The surface this binder covers is built mostly from helices. It runs from a patch of leucine and isoleucine side chains, along a helix mixing charged and nonpolar residues, to a tryptophan with polar groups nearby. It belongs to a DUF4376 domain-containing protein from Pseudomonas, and the binder is a 64-residue minibinder.

Target sequence: MMDVALALEDLVPAACRGGSLTDNTREQYEALRWEDDRPKPTWEQLESAWAERQPEIAREDFKEERRKAVAAITVELDGQVFDGNEVSQSRMARAILALVDGEEAPWVLHDNTVITVTRDKLLAVLRLAGKRQTELWIPPANVS

Starting binder: SGAYDTPEMQDLIETYREMARRFPELADEEDLAALEAAEDEDEYTRAATIIQAILNFFRRMNDS

Structure prediction before any mutation:
Amino acid sequence: MMDVALALEDLVPAACRGGSLTDNTREQYEALRWEDDRPKPTWEQLESAWAERQPEIAREDFKEERRKAVAAITVELDGQVFDGNEVSQSRMARAILALVDGEEAPWVLHDNTVITVTRDKLLAVLRLAGKRQTELWIPPANVS
Amino acid sequence: SGAYDTPEMQDLIETYREMARRFPELADEEDLAALEAAEDEDEYTRAATIIQAILNFFRRMNDS
Repeated sequence: MMDVALALEDLVPAACRGGSLTDNTREQYEALRWEDDRPKPTWEQLESAWAERQPEIAREDFKEERRKAVAAITVELDGQVFDGNEVSQSRMARAILALVDGEEAPWVLHDNTVITVTRDKLLAVLRLAGKRQTELWIPPANVS
Repeated sequence: SGAYDTPEMQDLIETYREMARRFPELADEEDLAALEAAEDEDEYTRAATIIQAILNFFRRMNDS
């Protein structure tokens, strides 16, 4: 449904006008008193402005859903479920670089269970988290 | 520290190469330059540079 007030703001910012634009109808818009020196846009011009905005709205909606999905990434390895969001990936990287060969460290799983992990196990988990994030980056077909 | 040449590390590097090949717009020249400069460093510094480049790639992916 077109947001008439927003479409009008796109075309004639801060328009001087009287009346209401609360129901997003052509009838209400055409009844609007026009007090601006700029031409009153036609209904068709509002529809075009609204249509031109739709791809950016869809892109921003996709980016927001992607942010939520990335924040919720989990990956499974050896029957254990790890958090794999960007914060967890950074923690993995720090642990990987701090551990010497053969050393183990405690690690908190998604369900708050504590296990022990090696550097090589964290490398494998980081790889899986990165692959999942790549899948989420690709927009679904028909996103406008 | 001498064990960064493991199958797990190689798998991670190969995954990064495949992603960078598929999405070259996400590859960053500063990361590539850092990787080249790290070739003359010890194994730990090289691994840290590789891992940081990978994390930067994923962060850039999420930001775009």

Nothing here is measured: the structures are predicted, and each effect comes from comparing computed interfaces. Every candidate is made from, and judged against, the best design so far, called the parent.

The first candidate combines M9F and F58L. The binder's Met9, in helix 1, rests on the target's Leu123, while Phe58, in helix 3, lies against Gly130 and makes a backbone hydrogen bond to Gln133. Predicted affinity is lower. The candidate has no reliable placement on the target, so there are no new contacts to read, and the blame cannot be assigned to either substitution.

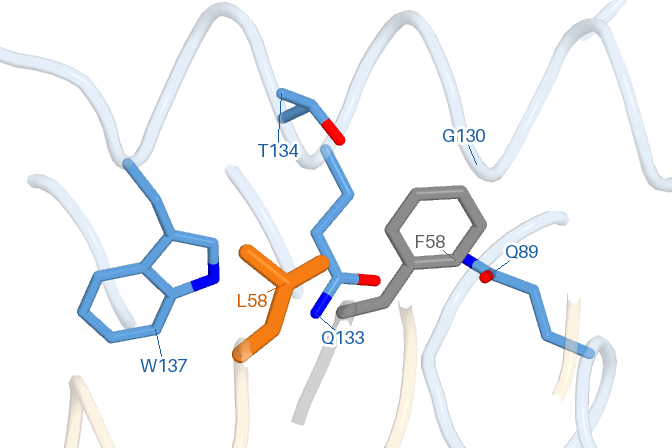
F58L near the target's Gly130 and Gln133, with the old side chain in gray, the new one in orange and target residues in blue. Only one of the repeated predictions is pictured each time, with dashes for its possible hydrogen bonds; the text follows the consensus of the predictions, so the two can differ.

F23S changes a loop phenylalanine that packs against the target's Thr134, Trp137 and Ile138. With serine, predicted affinity is lower and the binding position becomes uncertain. A small hydroxyl side chain probably cannot cover this largely nonpolar patch.

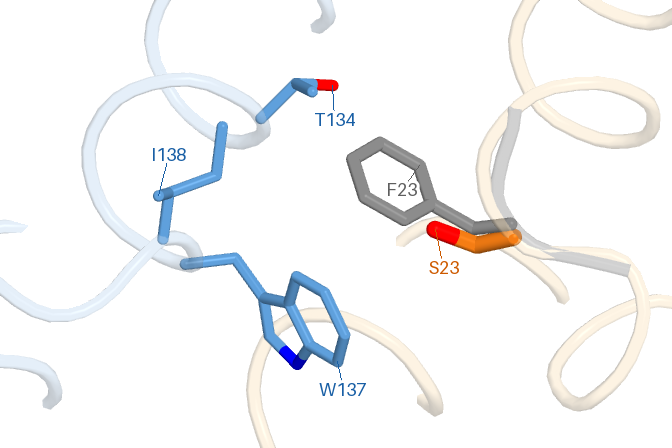
F23S overlaid on the parent's pose, with the target's Thr134, Trp137 and Ile138.

A47G removes a helix 3 methyl group that only grazes the target's Leu97. Predicted affinity is essentially unchanged, and the parent stays. Glycine remains at the fringe of Leu97, suggesting that the methyl adds little. The binder's Ala3 and Tyr4 also lose contact with the target's Arg119, at no evident net cost.

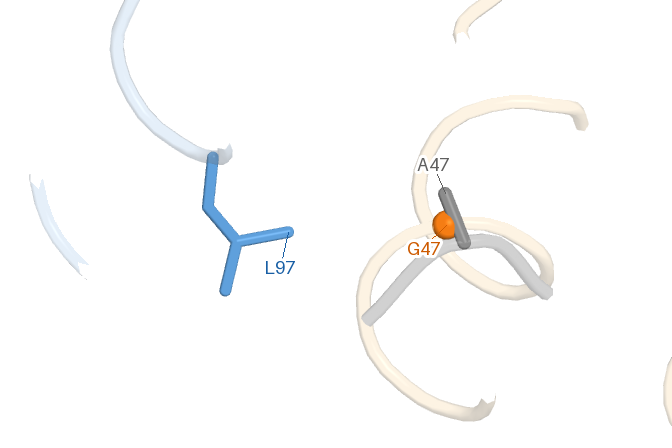
A47G beside the target's Leu97.

N62Y replaces an asparagine at the end of helix 3. It touches the target's Val70 and Glu86, and hydrogen-bonds to Glu86 and, through backbone, to Arg66. The result is lower predicted affinity, with no dependable picture of the complex. Tyrosine can form hydrogen bonds too, but its hydroxyl likely sits too far out to stand in for the short amide.

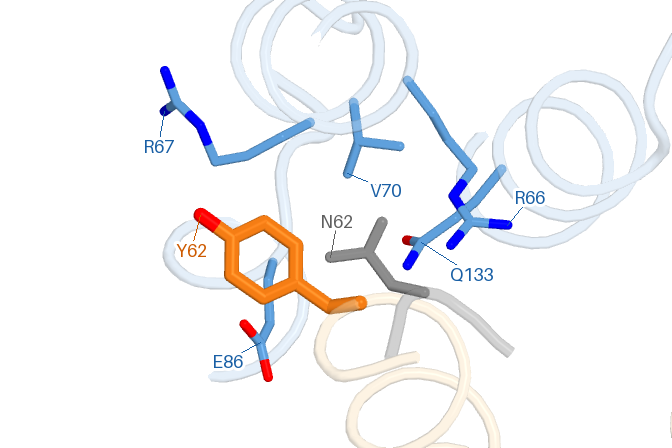
N62Y among the target's Arg66, Val70 and Glu86.

Next come T6N and E8K together. The binder's Thr6, in the opening loop, touches the target's Asp120, and Glu8, in helix 1, lies against Asp120 and Leu123, putting two negative charges close together. Predicted affinity comes out lower, and the binder's position is unresolved. Lysine might be expected to suit Asp120, but any benefit is either absent or masked by the change at position 6.

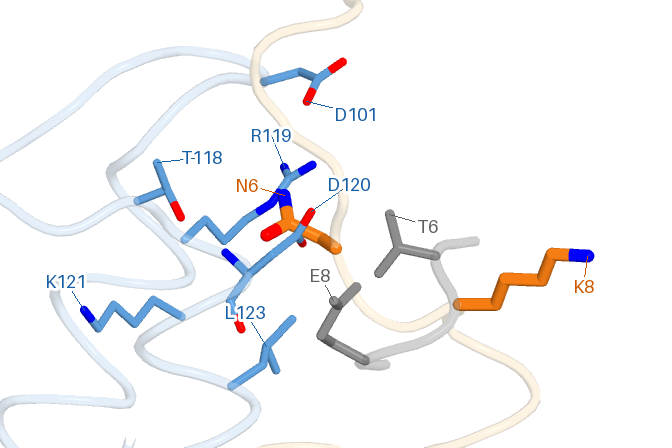
T6N and E8K overlaid on the parent's pose, near the target's Asp120 and Leu123.

F23H puts a different ring in place of the phenylalanine lying on the target's Thr134, Trp137 and Ile138. This candidate has lower predicted affinity and no clear binding arrangement. Histidine is smaller and more polar, so together with serine it suggests that the patch needs a sizeable hydrophobic partner.

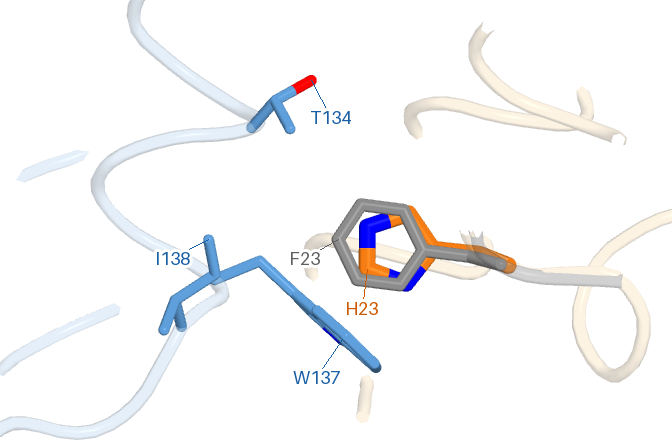
F23H overlaid on the parent's pose, with the target's Thr134, Trp137 and Ile138.

A3L enlarges an opening-loop alanine that touches the target's Asp101 and makes a backbone hydrogen bond to Arg119. Predicted affinity is higher, and this becomes the parent. Leu3 now packs against Ile96 and Arg119, probably burying nonpolar surface that alanine could not reach. Elsewhere, the binder's Tyr44 gains a hydrogen bond to the backbone of the target's Leu97, while Tyr4 leaves Arg119.

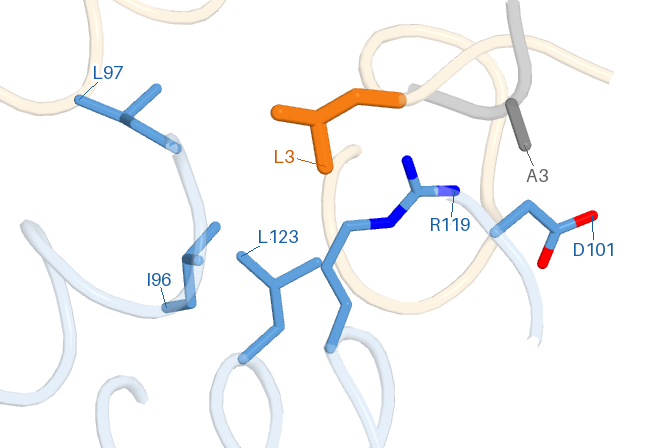
A3L with the target's Ile96, Asp101 and Arg119.

N62W changes the asparagine that, in this parent, touches the target's Val70 and hydrogen-bonds to Glu86. Predicted affinity is much lower, and no trustworthy complex emerges. As with tyrosine, a bulky ring seems a poor substitute for a compact polar group here.

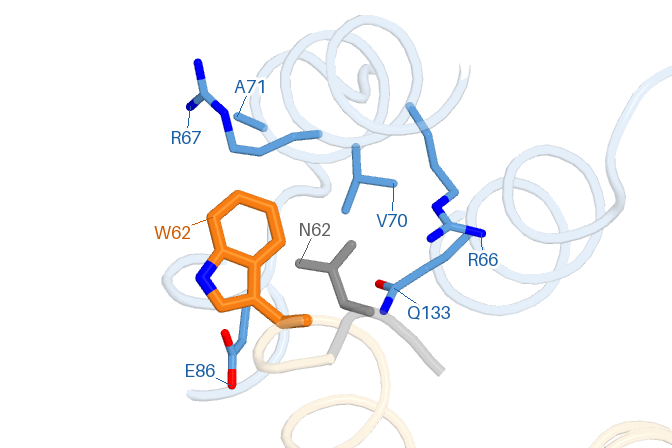
N62W among the target's Arg66, Val70 and Glu86.

Another candidate pairs E8R with M61D. The binder's Glu8 sits by the target's Asp120 and Leu123, while Met61, in helix 3, lies on Thr134 and Trp137 and makes a backbone hydrogen bond to the latter. Together they give much lower predicted affinity and an undetermined position. Putting aspartate against the tryptophan is a plausible cause, but arginine could also be responsible.

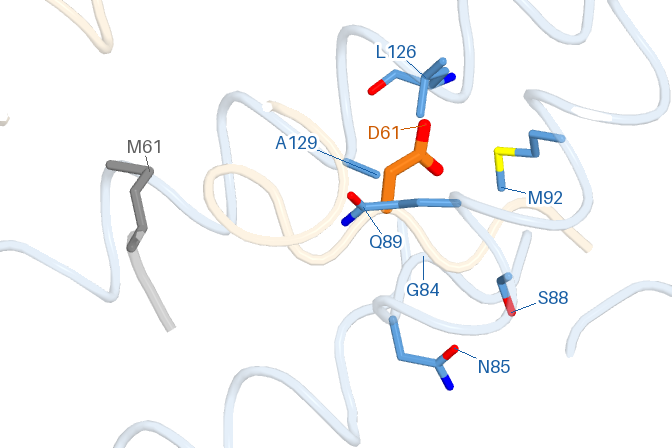
M61D overlaid on the parent's pose, with the target's Asn85, Ser88 and Gln89.

L26K alters a loop leucine resting on the target's Trp137. Here predicted affinity is far lower, with no settled place for the binder. Lysine can sometimes pair with an aromatic ring, but this spot appears to need leucine's nonpolar bulk.

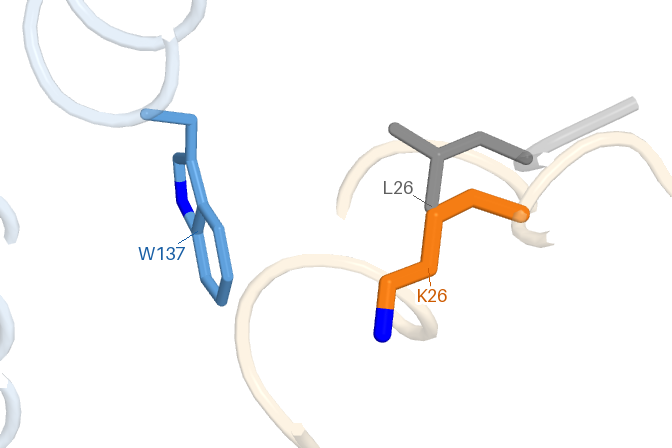
L26K beside the target's Trp137.

I54Y changes a helix 3 isoleucine that has no consistent contact with the target. The substitution gives higher predicted affinity and is carried forward. Tyr54 packs against the target's Leu126 and Gly130 and hydrogen-bonds to the backbone of Leu126 and Arg127. Glycine has no side chain, which likely lets the ring approach the helix and bring its hydroxyl to the backbone. The binder's Asp11 also gains contact with Arg127, and Phe58 with Gln133, while Asn62 loses Val70.

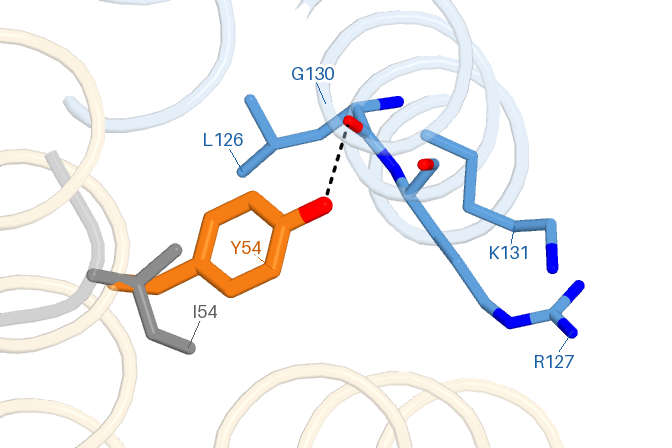
I54Y with the target's Leu126, Arg127 and Gly130.

L3I swaps the leucine lying on the target's Ile96 and Arg119 for its isomer. Predicted affinity is much lower, and the binder's placement cannot be trusted. Isoleucine branches closer to the backbone, which may disturb the loop, though the contacts do not explain so large an effect.

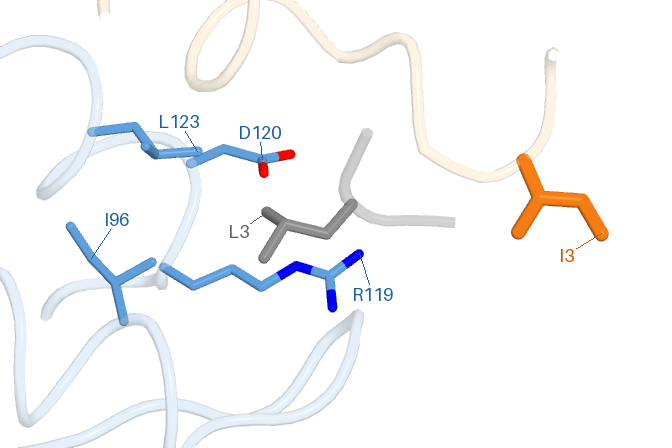
L3I overlaid on the parent's pose, near the target's Ile96 and Arg119.

M19Y and F58L arrive together. The binder's Met19, in helix 1, touches the target's Thr134, and Phe58 lies against Gly130 and Gln133, with a backbone hydrogen bond to Gln133. The pair has higher predicted affinity and becomes the parent. Tyr19 reaches Lys131 as well as Thr134, while Leu58 keeps the phenylalanine's contacts. The binder's Asn62 and Ser64 gain hydrogen bonds to Gln133 and Trp137, respectively. Tyr54 adds packing on Arg127 but loses its bond to Leu126, and Tyr44 loses its bond to Leu97.

The broader tyrosine may help by lying along the lysine's hydrocarbon stem, but neither substitution is tested alone. Leucine is evidently acceptable at position 58 in this setting, which casts suspicion on M9F in the first candidate without settling the matter.

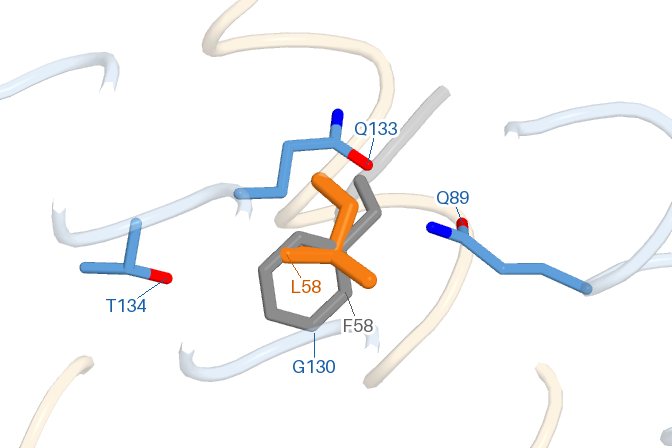
F58L with the target's Gln89, Gly130, Gln133 and Thr134.

L3F brings an aromatic ring to the position where leucine meets the target's Ile96 and Arg119. Much lower predicted affinity follows, and the complex is poorly defined. With alanine workable, leucine preferred and isoleucine disfavored, shape seems to matter more here than hydrophobicity alone.

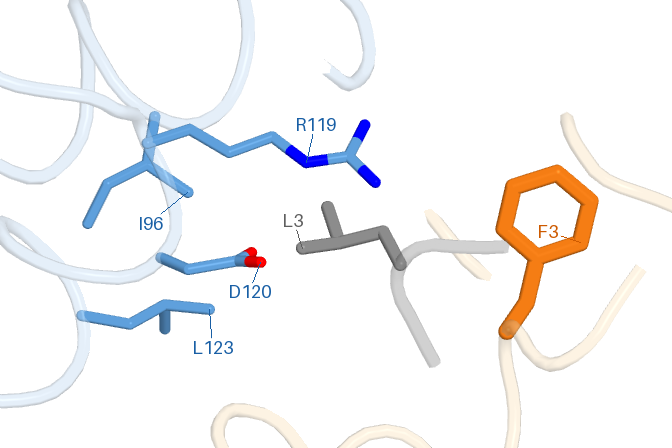
L3F overlaid on the parent's pose, near the target's Ile96 and Arg119.

L12E replaces a helix 1 leucine that packs against the target's Arg127. Predicted affinity is far lower, leaving no credible binding position. Although glutamate could in principle form a salt bridge, leucine probably covers the arginine's nonpolar stem, where a charge would be costly to bury.

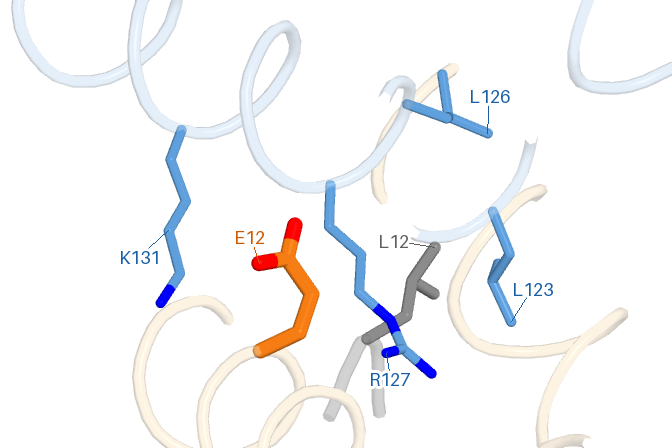
L12E among the target's Leu123, Leu126, Arg127 and Lys131.

M9K changes the methionine resting on the target's Leu123. The candidate has much lower predicted affinity and cannot be placed with confidence. Lysine is similarly long and flexible, so its charge beside a leucine is the likely problem.

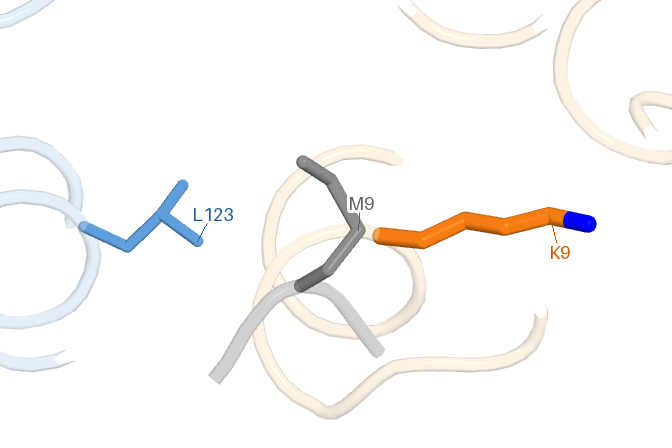
M9K overlaid on the parent's pose, beside the target's Leu123.

The best design overall carries A3L, M19Y, I54Y and F58L. Its predicted affinity is much higher than the starting binder's, and its interface is modelled with confidence.

Final binder: SGLYDTPEMQDLIETYREYARRFPELADEEDLAALEAAEDEDEYTRAATIIQAYLNFLRRMNDS

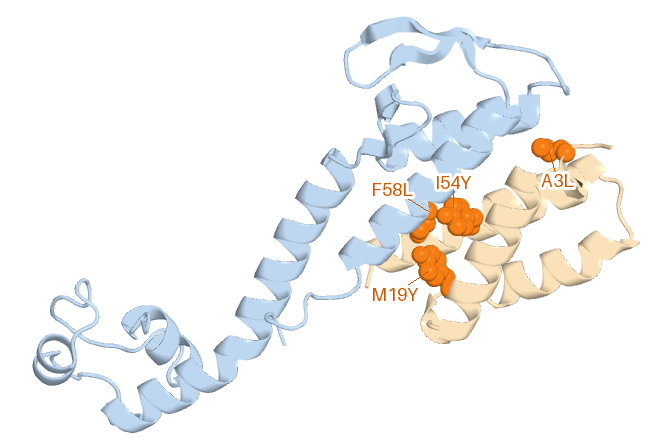
The final complex, with the target in pale blue, the binder in pale orange and side chains that differ from the start as orange spheres.

The predictions favor a binder that covers this target's nonpolar surfaces, including the stems of its charged residues. That means leucine at binder position 3 against Ile96 and Arg119, methionine at 9 against Leu123, and leucine at 12 against Arg127. Around the target's Trp137, they favor the binder's hydrophobic Phe23 and Leu26, with Met61 alongside. Tyr44, Ala48 and Ile51 cover the target's Leu97 region, though none is varied here.

The favored polar contacts come from tyrosine at binder position 54, which reaches the target's backbone beside Gly130, and a compact asparagine at 62, which bonds to Glu86 and Gln133. Tyr19 and Leu58 are supported as a pair. The predictions argue against isoleucine or phenylalanine at 3, large rings at 62, and polar or charged replacements at 9, 12, 23 and 26, even where an opposite charge lies nearby.